The surface this nanobody covers is built around a helix of a fungal-type protein kinase domain-containing protein from Aspergillus brasiliensis. The helix is rich in charged residues at one end, while toward the other it presents small, nonpolar ones: an alanine, a valine and a glycine. Neighboring loops add a tryptophan and several arginines.

Target sequence: MAAQPVSVFARHVTLFSALTAIKPDSTVSPVSILWMNTCVAFFPLLSGFKIASKEVVWREDKELDCVALQVAMLEPAPESLHQNTVPSERLVFVVQCRSPEKDTPAEWKLAEDQLLAYCVGNTNGTRRTFAATAIGTRVKFWRYDRPTLTPLMEDDKTYDLLDGTASYEVEQCLNYIRENSWTGAQNGTDLS

Starting nanobody: QVQLQESGGGLVQAGGSLRLSCAGSGRTSSLYNMAWFRQAPGKEREFVSSIDLSDGETVYRDSVKGRFTIARDNAANAVYLQMNSLKPEDTAVYYCAANEPGDGFSYWGQGTQVTVSS

In silico complex, binder last:
Amino acid sequence: MAAQPVSVFARHVTLFSALTAIKPDSTVSPVSILWMNTCVAFFPLLSGFKIASKEVVWREDKELDCVALQVAMLEPAPESLHQNTVPSERLVFVVQCRSPEKDTPAEWKLAEDQLLAYCVGNTNGTRRTFAATAIGTRVKFWRYDRPTLTPLMEDDKTYDLLDGTASYEVEQCLNYIRENSWTGAQNGTDLS
Amino acid sequence: QVQLQESGGGLVQAGGSLRLSCAGSGRTSSLYNMAWFRQAPGKEREFVSSIDLSDGETVYRDSVKGRFTIARDNAANAVYLQMNSLKPEDTAVYYCAANEPGDGFSYWGQGTQVTVSS
């Protein structure tokens, strides 16, 4: 690198503020705030993306312990926007957020299984999408291609956003996901 | 509007087998997937397996692949979970779940206890 690359997580005041708000004893909320703002930054509305959050509760007696962020994309380059025509939509990226206390090997494995279940049970029977697990300040990227969930990046690696090299690699991965959103996604109803 | 009822749980020795059943009633024609989850005491509910009701495609968590088989009864909206080579770690309440297109798993049964003794 000619200059030490500074990721968006360090050079952009809003994302830096959201990242540094995550403390070891934080709930899921600061993690989801970071990732909502990250998704807004990388998947803008004016480029055809819609972002939603969904609280995910897997136990009836448990407080909220996971937030999922959904990035959907409308069909690119509609030749005309007709009032009676609804554009196709695909779920292109999912971020499953968990509190920093879950940053243990056992909890990372559980999070992988829960992400798989989320993709299986989600919008239009999603068949392909990009995904991420975000626990505290660490993130891991996935490719969902039903019925499998495989690491998107080499060597099953997690990335700590507090590390400048890792956060730069995360920024590059998010750029890749954005650039490959439509072709990297498929709904169950799109089979032909 | 959809009700799910599990059955077939019980006590079994390690290495043994059980077959769980989930019967759906109500407006079951709108369902897209049926799935099994499980929850051990003090732990989060975890995904076990699912089956796509339109094409029969199955999904399994890694720890049960090769030991568990999910299958649909062709004559009814019922699913089965054949559990072979059971381990004490499989001890949990097993829940049947289902979803409609565009929804996460929103229909849940009451659960059936599976206990695997060593």

Residues are numbered sequentially along each chain, without an antibody numbering scheme. All the structures and effects on binding described here are computed, and none has been measured.

In the starting model, the nanobody's third binding loop, CDR3, meets the end of the helix. Its Asn99 and Gly104 hydrogen bond to the backbone of target Gly121, and its Phe105 rests on target Val120 and Gly121. In CDR2, Asp52, Asp55 and Glu57 form salt bridges with a pair of target arginines, Arg127 and Arg146. The framework takes part too, with binder Phe37 and Phe47 lying against target Ala117.

Each mutant is made from, and compared with, the best design so far, called the baseline.

## Mutant 1: Tyr32Thr

Tyr32Thr, in CDR1, is computed to be favorable. The tyrosine leans on target Asn124, whereas the much smaller threonine makes no lasting contact. Elsewhere, binder Arg45 gains a backbone hydrogen bond to target Gln114, and binder Glu57 loses its salt bridge with target Arg146. Removing the bulky ring may let the nanobody settle a little differently on the helix. Thr32 joins the baseline.

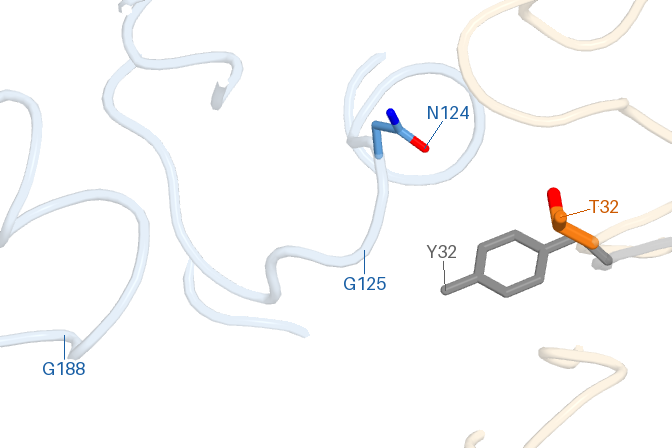
Tyr32Thr near target Asn124, Gly125 and Gly188, with the old side chain in gray, the new one in orange and target residues in blue. The close-ups each come from a single predicted structure, whose polar contacts are dashed; the description keeps to bonds found in a majority of the models.

## Mutant 2: Gly104Arg

In CDR3, Gly104Arg is computed to be strongly unfavorable. The glycine uses its backbone to hydrogen bond with target Gly121 and Asn122, but with arginine the nanobody can no longer be placed reliably. Glycine allows close approaches and backbone angles that other residues find difficult, and the loop may depend on either. Gly104 stays.

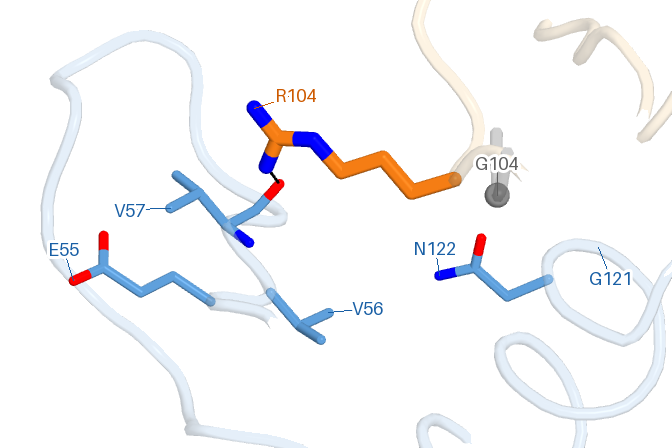
Gly104Arg with target Glu55, Val56, Val57, Gly121 and Asn122.

## Mutant 3: Ser50Gly

The CDR2 mutation Ser50Gly is computed to be unfavorable by a wide margin and is dropped. Serine only grazes target Val120, and glycine has no stable contact at all. So small a loss does not explain the result, though extra flexibility at the base of CDR2 might contribute.

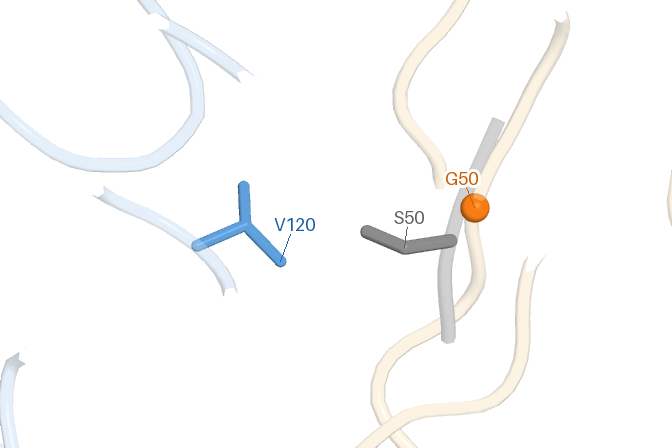
Ser50Gly beside target Val120.

## Mutant 4: Gly102Thr

Gly102Thr is computed to be highly unfavorable, so the baseline keeps this CDR3 glycine. Its backbone hydrogen bonds to target Lys54, while threonine loses that bond and merely brushes target Lys54 and Asn124. Threonine branches close to the backbone and restricts its shape, which could turn the loop away from the lysine.

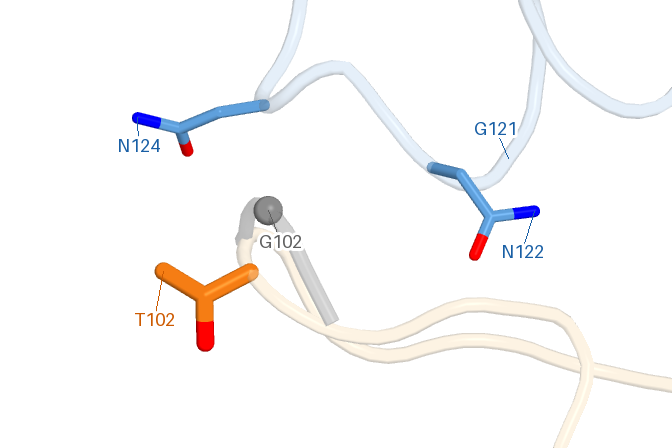
Gly102Thr with target Gly121, Asn122 and Asn124.

## Mutant 5: Asn99His

The effect of Asn99His, also in CDR3, is computed to be strongly unfavorable. Asparagine fits against target Gly121 and hydrogen bonds to its backbone, whereas the histidine mutant has no well-defined binding position. Histidine can make hydrogen bonds too, but its larger, rigid ring probably cannot reproduce the amide's geometry so close to the helix. The baseline is unchanged.

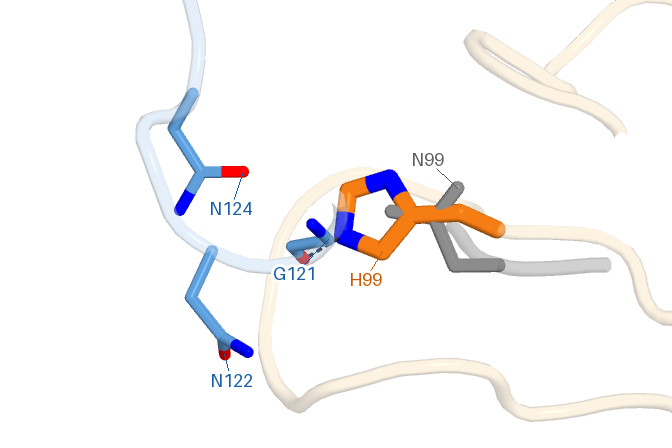
Asn99His near target Gly121, Asn122 and Asn124.

## Mutant 6: Phe105Tyr

Phe105Tyr adds a hydroxyl to a CDR3 ring and is computed to be very unfavorable. Phenylalanine covers target Val120 and Gly121, and with tyrosine the arrangement of the complex becomes uncertain. A plausible reason is that the hydroxyl at the ring's tip finds neither room nor a partner on this largely nonpolar patch. Tyrosine is not carried forward.

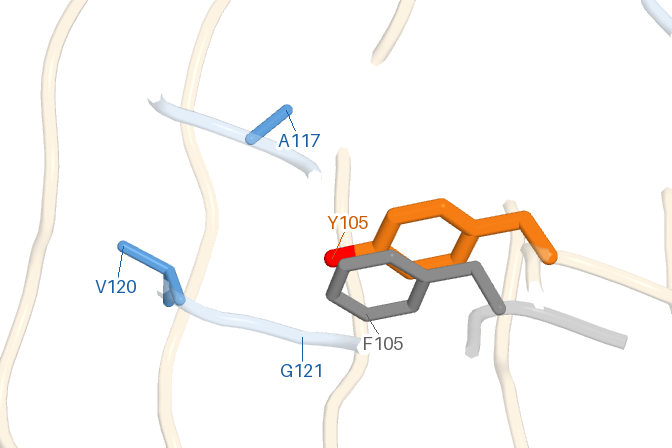
Phe105Tyr with target Ala117, Val120 and Gly121.

## Mutant 7: Asp103Asn

Removing a negative charge from CDR3 with Asp103Asn is computed to be favorable. Both residues make only glancing contact with target Lys54, Gly121 and Asn122, so the contacts do not account for the gain. The aspartate forms no salt bridge with that lysine, and a neutral amide may simply cost less to draw partly out of water. The baseline now carries Thr32 and Asn103.

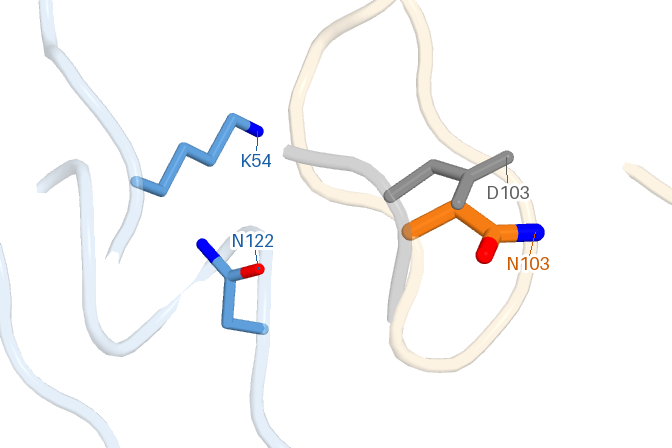
Asp103Asn beside target Lys54 and Asn122.

## Mutant 8: Pro101Ala and Phe105Leu

Together, the CDR3 mutations Pro101Ala and Phe105Leu are computed to be strongly unfavorable, and neither is kept. In the baseline, the proline lightly touches target Asn124 and the phenylalanine lies on target Val120 and Gly121. The mutant gives no dependable model of the complex. Alanine may loosen the loop, and leucine lacks a flat aromatic face, but the two effects cannot be separated here.

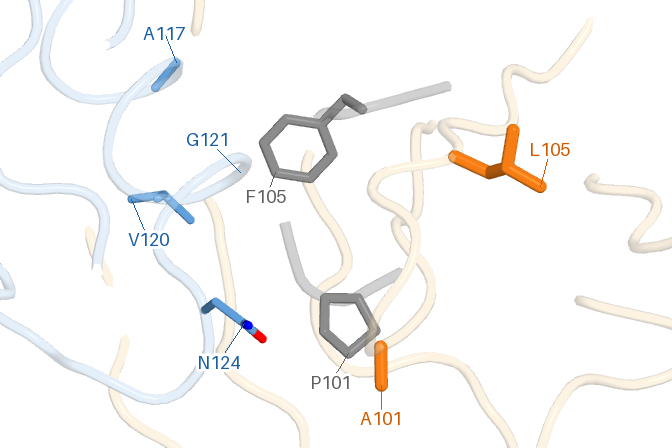
Pro101Ala and Phe105Leu, overlaid on the earlier design's pose, with target Ala117, Val120, Gly121 and Asn124.

## Mutant 9: Asn99His alongside Asn103

Asn99His, this time on the baseline containing Asn103, is again computed to be highly unfavorable. Asparagine's hydrogen bond and close fit to target Gly121 once more give way to an uncertain placement. The repeat suggests that the problem lies with histidine itself, whether binder position 103 is charged or neutral. Asn99 remains.

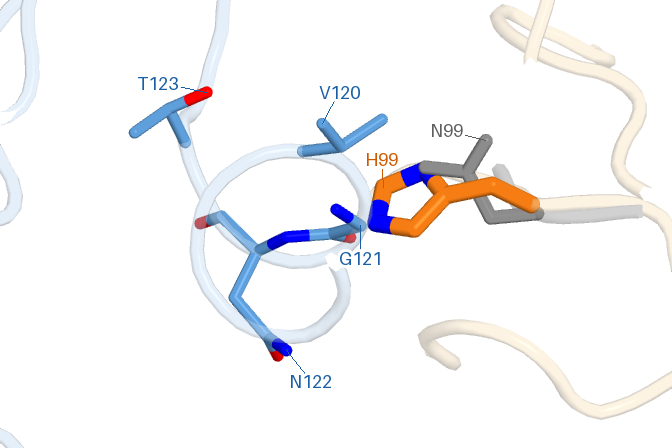
Asn99His, superimposed on the earlier design's pose, with target Val120, Gly121, Asn122 and Thr123.

## Mutant 10: Thr32Glu and Phe105Trp

Pairing Thr32Glu in CDR1 with Phe105Trp in CDR3 is computed to be favorable. Where threonine has no lasting contact, glutamate just reaches target Val120, Thr123 and Gly125. Tryptophan preserves phenylalanine's packing against target Val120 and Gly121 and adds a hydrogen bond to the backbone of target Ala117. Meanwhile, binder Asn33 loses its close contact with target Val120.

Tryptophan's chemistry looks well suited to this spot: a broad face to cover small residues, and a ring NH that sits quite differently from tyrosine's hydroxyl. Still, the mutations arrive together, so the gain belongs to the pair. Both enter the baseline.

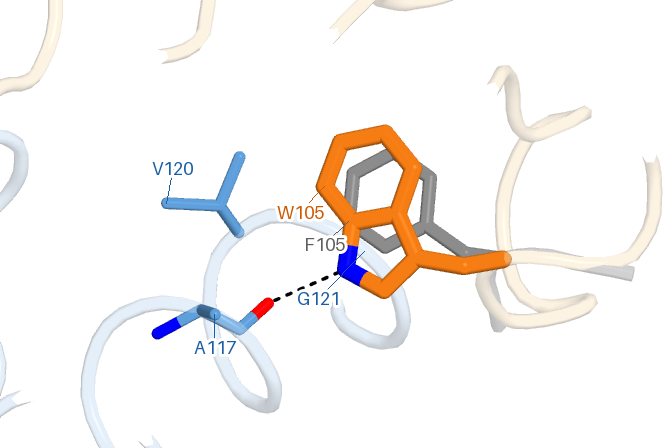
Phe105Trp with target Ala117, Val120 and Gly121.

## Mutant 11: Asn103Trp and Gly104Gln

Asn103Trp and Gly104Gln enlarge two CDR3 neighbors, a change computed to be very unfavorable. Asparagine skims target Lys54, Gly121 and Asn122, and tryptophan skims only Gly121. Glutamine retains glycine's backbone bond to target Gly121 and packs against target Tyr118 and Asn122, but the backbone bond to Asn122 disappears. Binder Trp105 also gains contact with target Trp58.

The added packing may come at the price of a strained loop, though neither mutation can be singled out. Both are discarded.

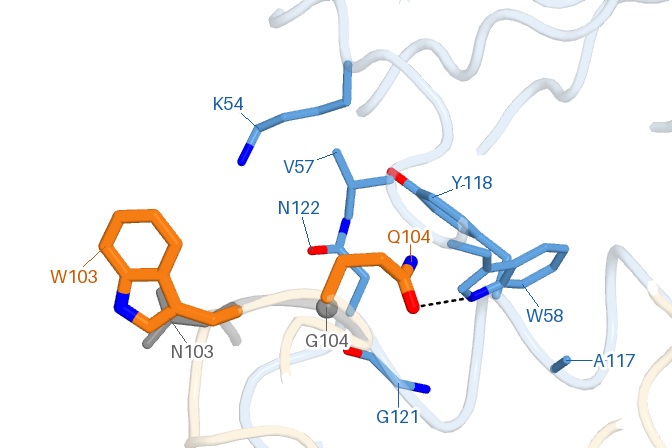
Asn103Trp and Gly104Gln among target Lys54, Trp58, Tyr118, Gly121 and Asn122.

## Mutant 12: Thr58Ser and Gly104Ser

Thr58Ser in CDR2 and Gly104Ser in CDR3 are jointly computed to be strongly unfavorable, leaving the baseline as it is. Binder position 58 grazes target Pro147 with either residue. At position 104, glycine's backbone hydrogen bonds are replaced by faint contacts with target Lys54, Gly121 and Asn122. That makes Gly104Ser the likelier cause, although it is not tested alone.

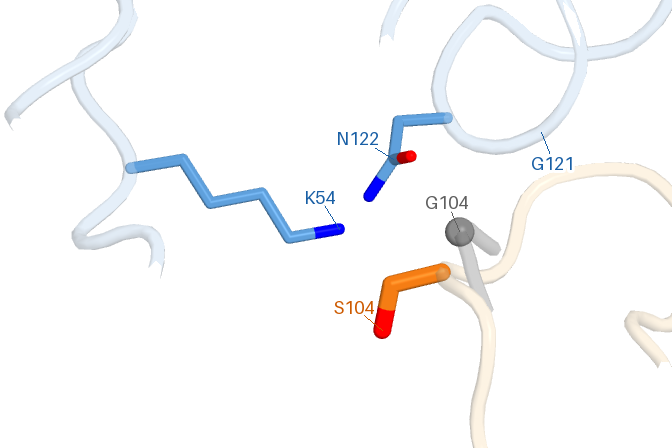
Gly104Ser near target Lys54, Gly121 and Asn122.

## Mutant 13: Asp55Glu

Asp55Glu lengthens an acidic CDR2 side chain and is computed to be roughly neutral. Aspartate forms a salt bridge with target Arg127, while glutamate finds no steady partner, and binder Asp52 also loses its bridge to target Arg146. These pairings may contribute little net binding, as is common when water competes for charged groups. The baseline retains Asp55.

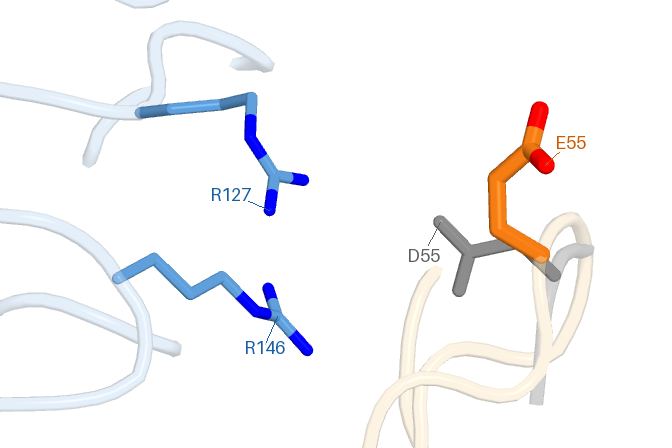
Asp55Glu with target Arg127 and Arg146.

## Mutant 14: Gly104Lys

Placing a lysine in CDR3 with Gly104Lys is computed to be unfavorable by a large margin. Glycine's backbone hydrogen bonds vanish, and lysine only brushes target Glu55, Gly121 and Asn122, forming no salt bridge. The losses reach the framework: binder Glu44 comes away from target Trp58, and binder Arg45 and Phe47 lose their backbone hydrogen bonds to target Gln114. A side chain here appears to disturb the loop's fit enough to shift the nanobody, and the mutation is dropped.

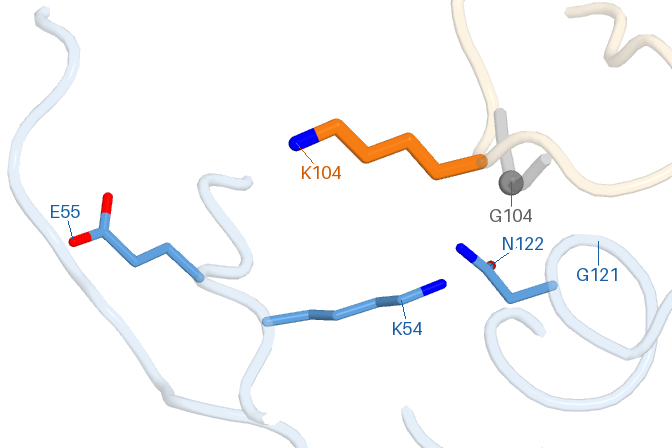
Gly104Lys with target Lys54, Glu55, Gly121 and Asn122.

## Mutant 15: Trp105His

Shrinking the CDR3 ring with Trp105His is computed to be highly unfavorable. Tryptophan bonds to the backbone of target Ala117 and covers target Val120 and Gly121, while histidine leaves the binding position unresolved. Histidine also has a ring NH, but it is smaller and more polar, which suggests that a broad nonpolar face matters here. Trp105 stays.

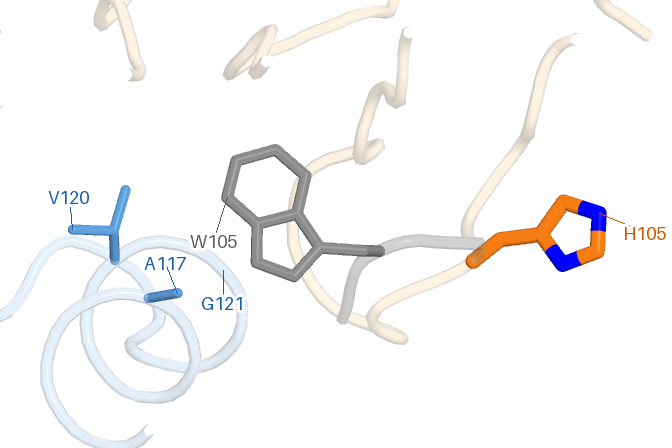
Trp105His, overlaid on the earlier design's pose, with target Ala117, Val120 and Gly121.

## Mutant 16: Asn33Asp and Trp105Phe

The combination of Asn33Asp in CDR1 and Trp105Phe in CDR3 is computed to be strongly unfavorable and is not kept. In the baseline, asparagine lightly touches target Val120, and tryptophan engages target Ala117, Val120 and Gly121. The mutant cannot be positioned with confidence. Phenylalanine cannot make tryptophan's hydrogen bond, but earlier baselines tolerate it. That casts suspicion on the new charge beside a nonpolar valine, without isolating it.

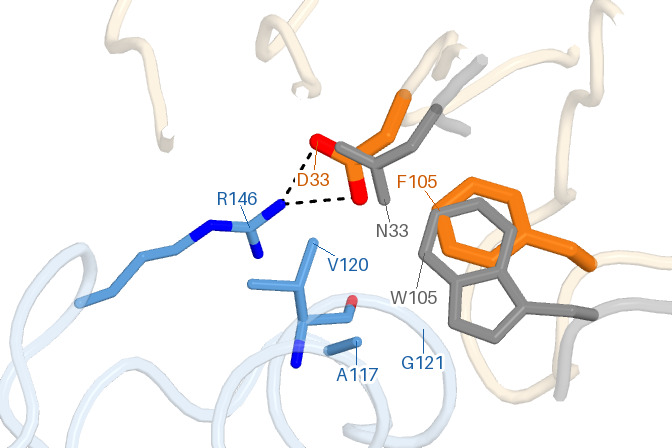
Asn33Asp and Trp105Phe, superimposed on the earlier design's pose, with target Ala117, Val120, Gly121 and Arg146.

## What this target wants

The best design overall is mutant 10, which differs from the start by Tyr32Glu, Asp103Asn and Phe105Trp. Together these changes are computed to be strongly favorable, and the interface is predicted with confidence.

Final nanobody: QVQLQESGGGLVQAGGSLRLSCAGSGRTSSLENMAWFRQAPGKEREFVSSIDLSDGETVYRDSVKGRFTIARDNAANAVYLQMNSLKPEDTAVYYCAANEPGNGWSYWGQGTQVTVSS

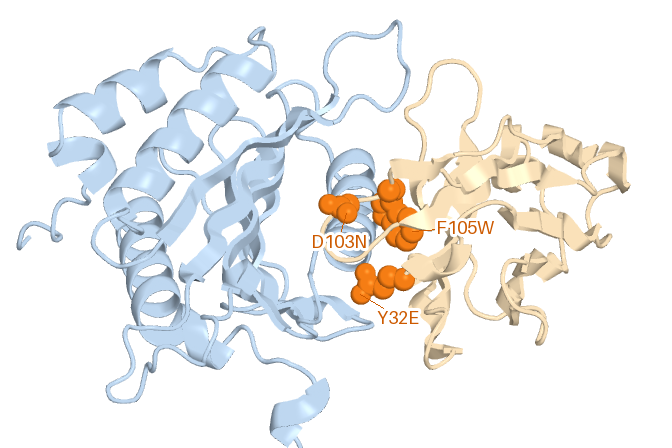
The whole final complex, with the target in pale blue, the binder in pale orange and the side chains that differ from the start as orange spheres.

The predictions favor a CDR3 that fits closely around target Gly121. That means a compact amide at binder position 99, glycines at 102 and 104 with their backbones free to hydrogen bond, and neutral asparagine over aspartate at 103. Position 105 calls for a large, mostly nonpolar aromatic ring, with tryptophan in the best design. In CDR1, position 32 does not need its aromatic ring.

The rest of the modelled interface rests on binder Phe37, Arg45, Phe47 and Trp108 around target Trp58, Gln114 and Ala117, and on binder Val59 against target Leu116, Val120 and Pro147. Binder Glu44, Arg61 and Asp62 pair with target Arg98, Asp113 and Lys109, respectively, and the CDR2 acids face target Arg127 and Arg146. Of these binder positions only 55 is varied, and either acid serves about equally well there.

The predictions argue against side chains at binder positions 102 and 104, histidine at 99 or 105, tyrosine at 105, glycine at 50 and, less certainly, a negative charge at 33. Above all, they favor keeping the hydrogen bonds to the end of the target helix intact while a broad ring covers its small residues.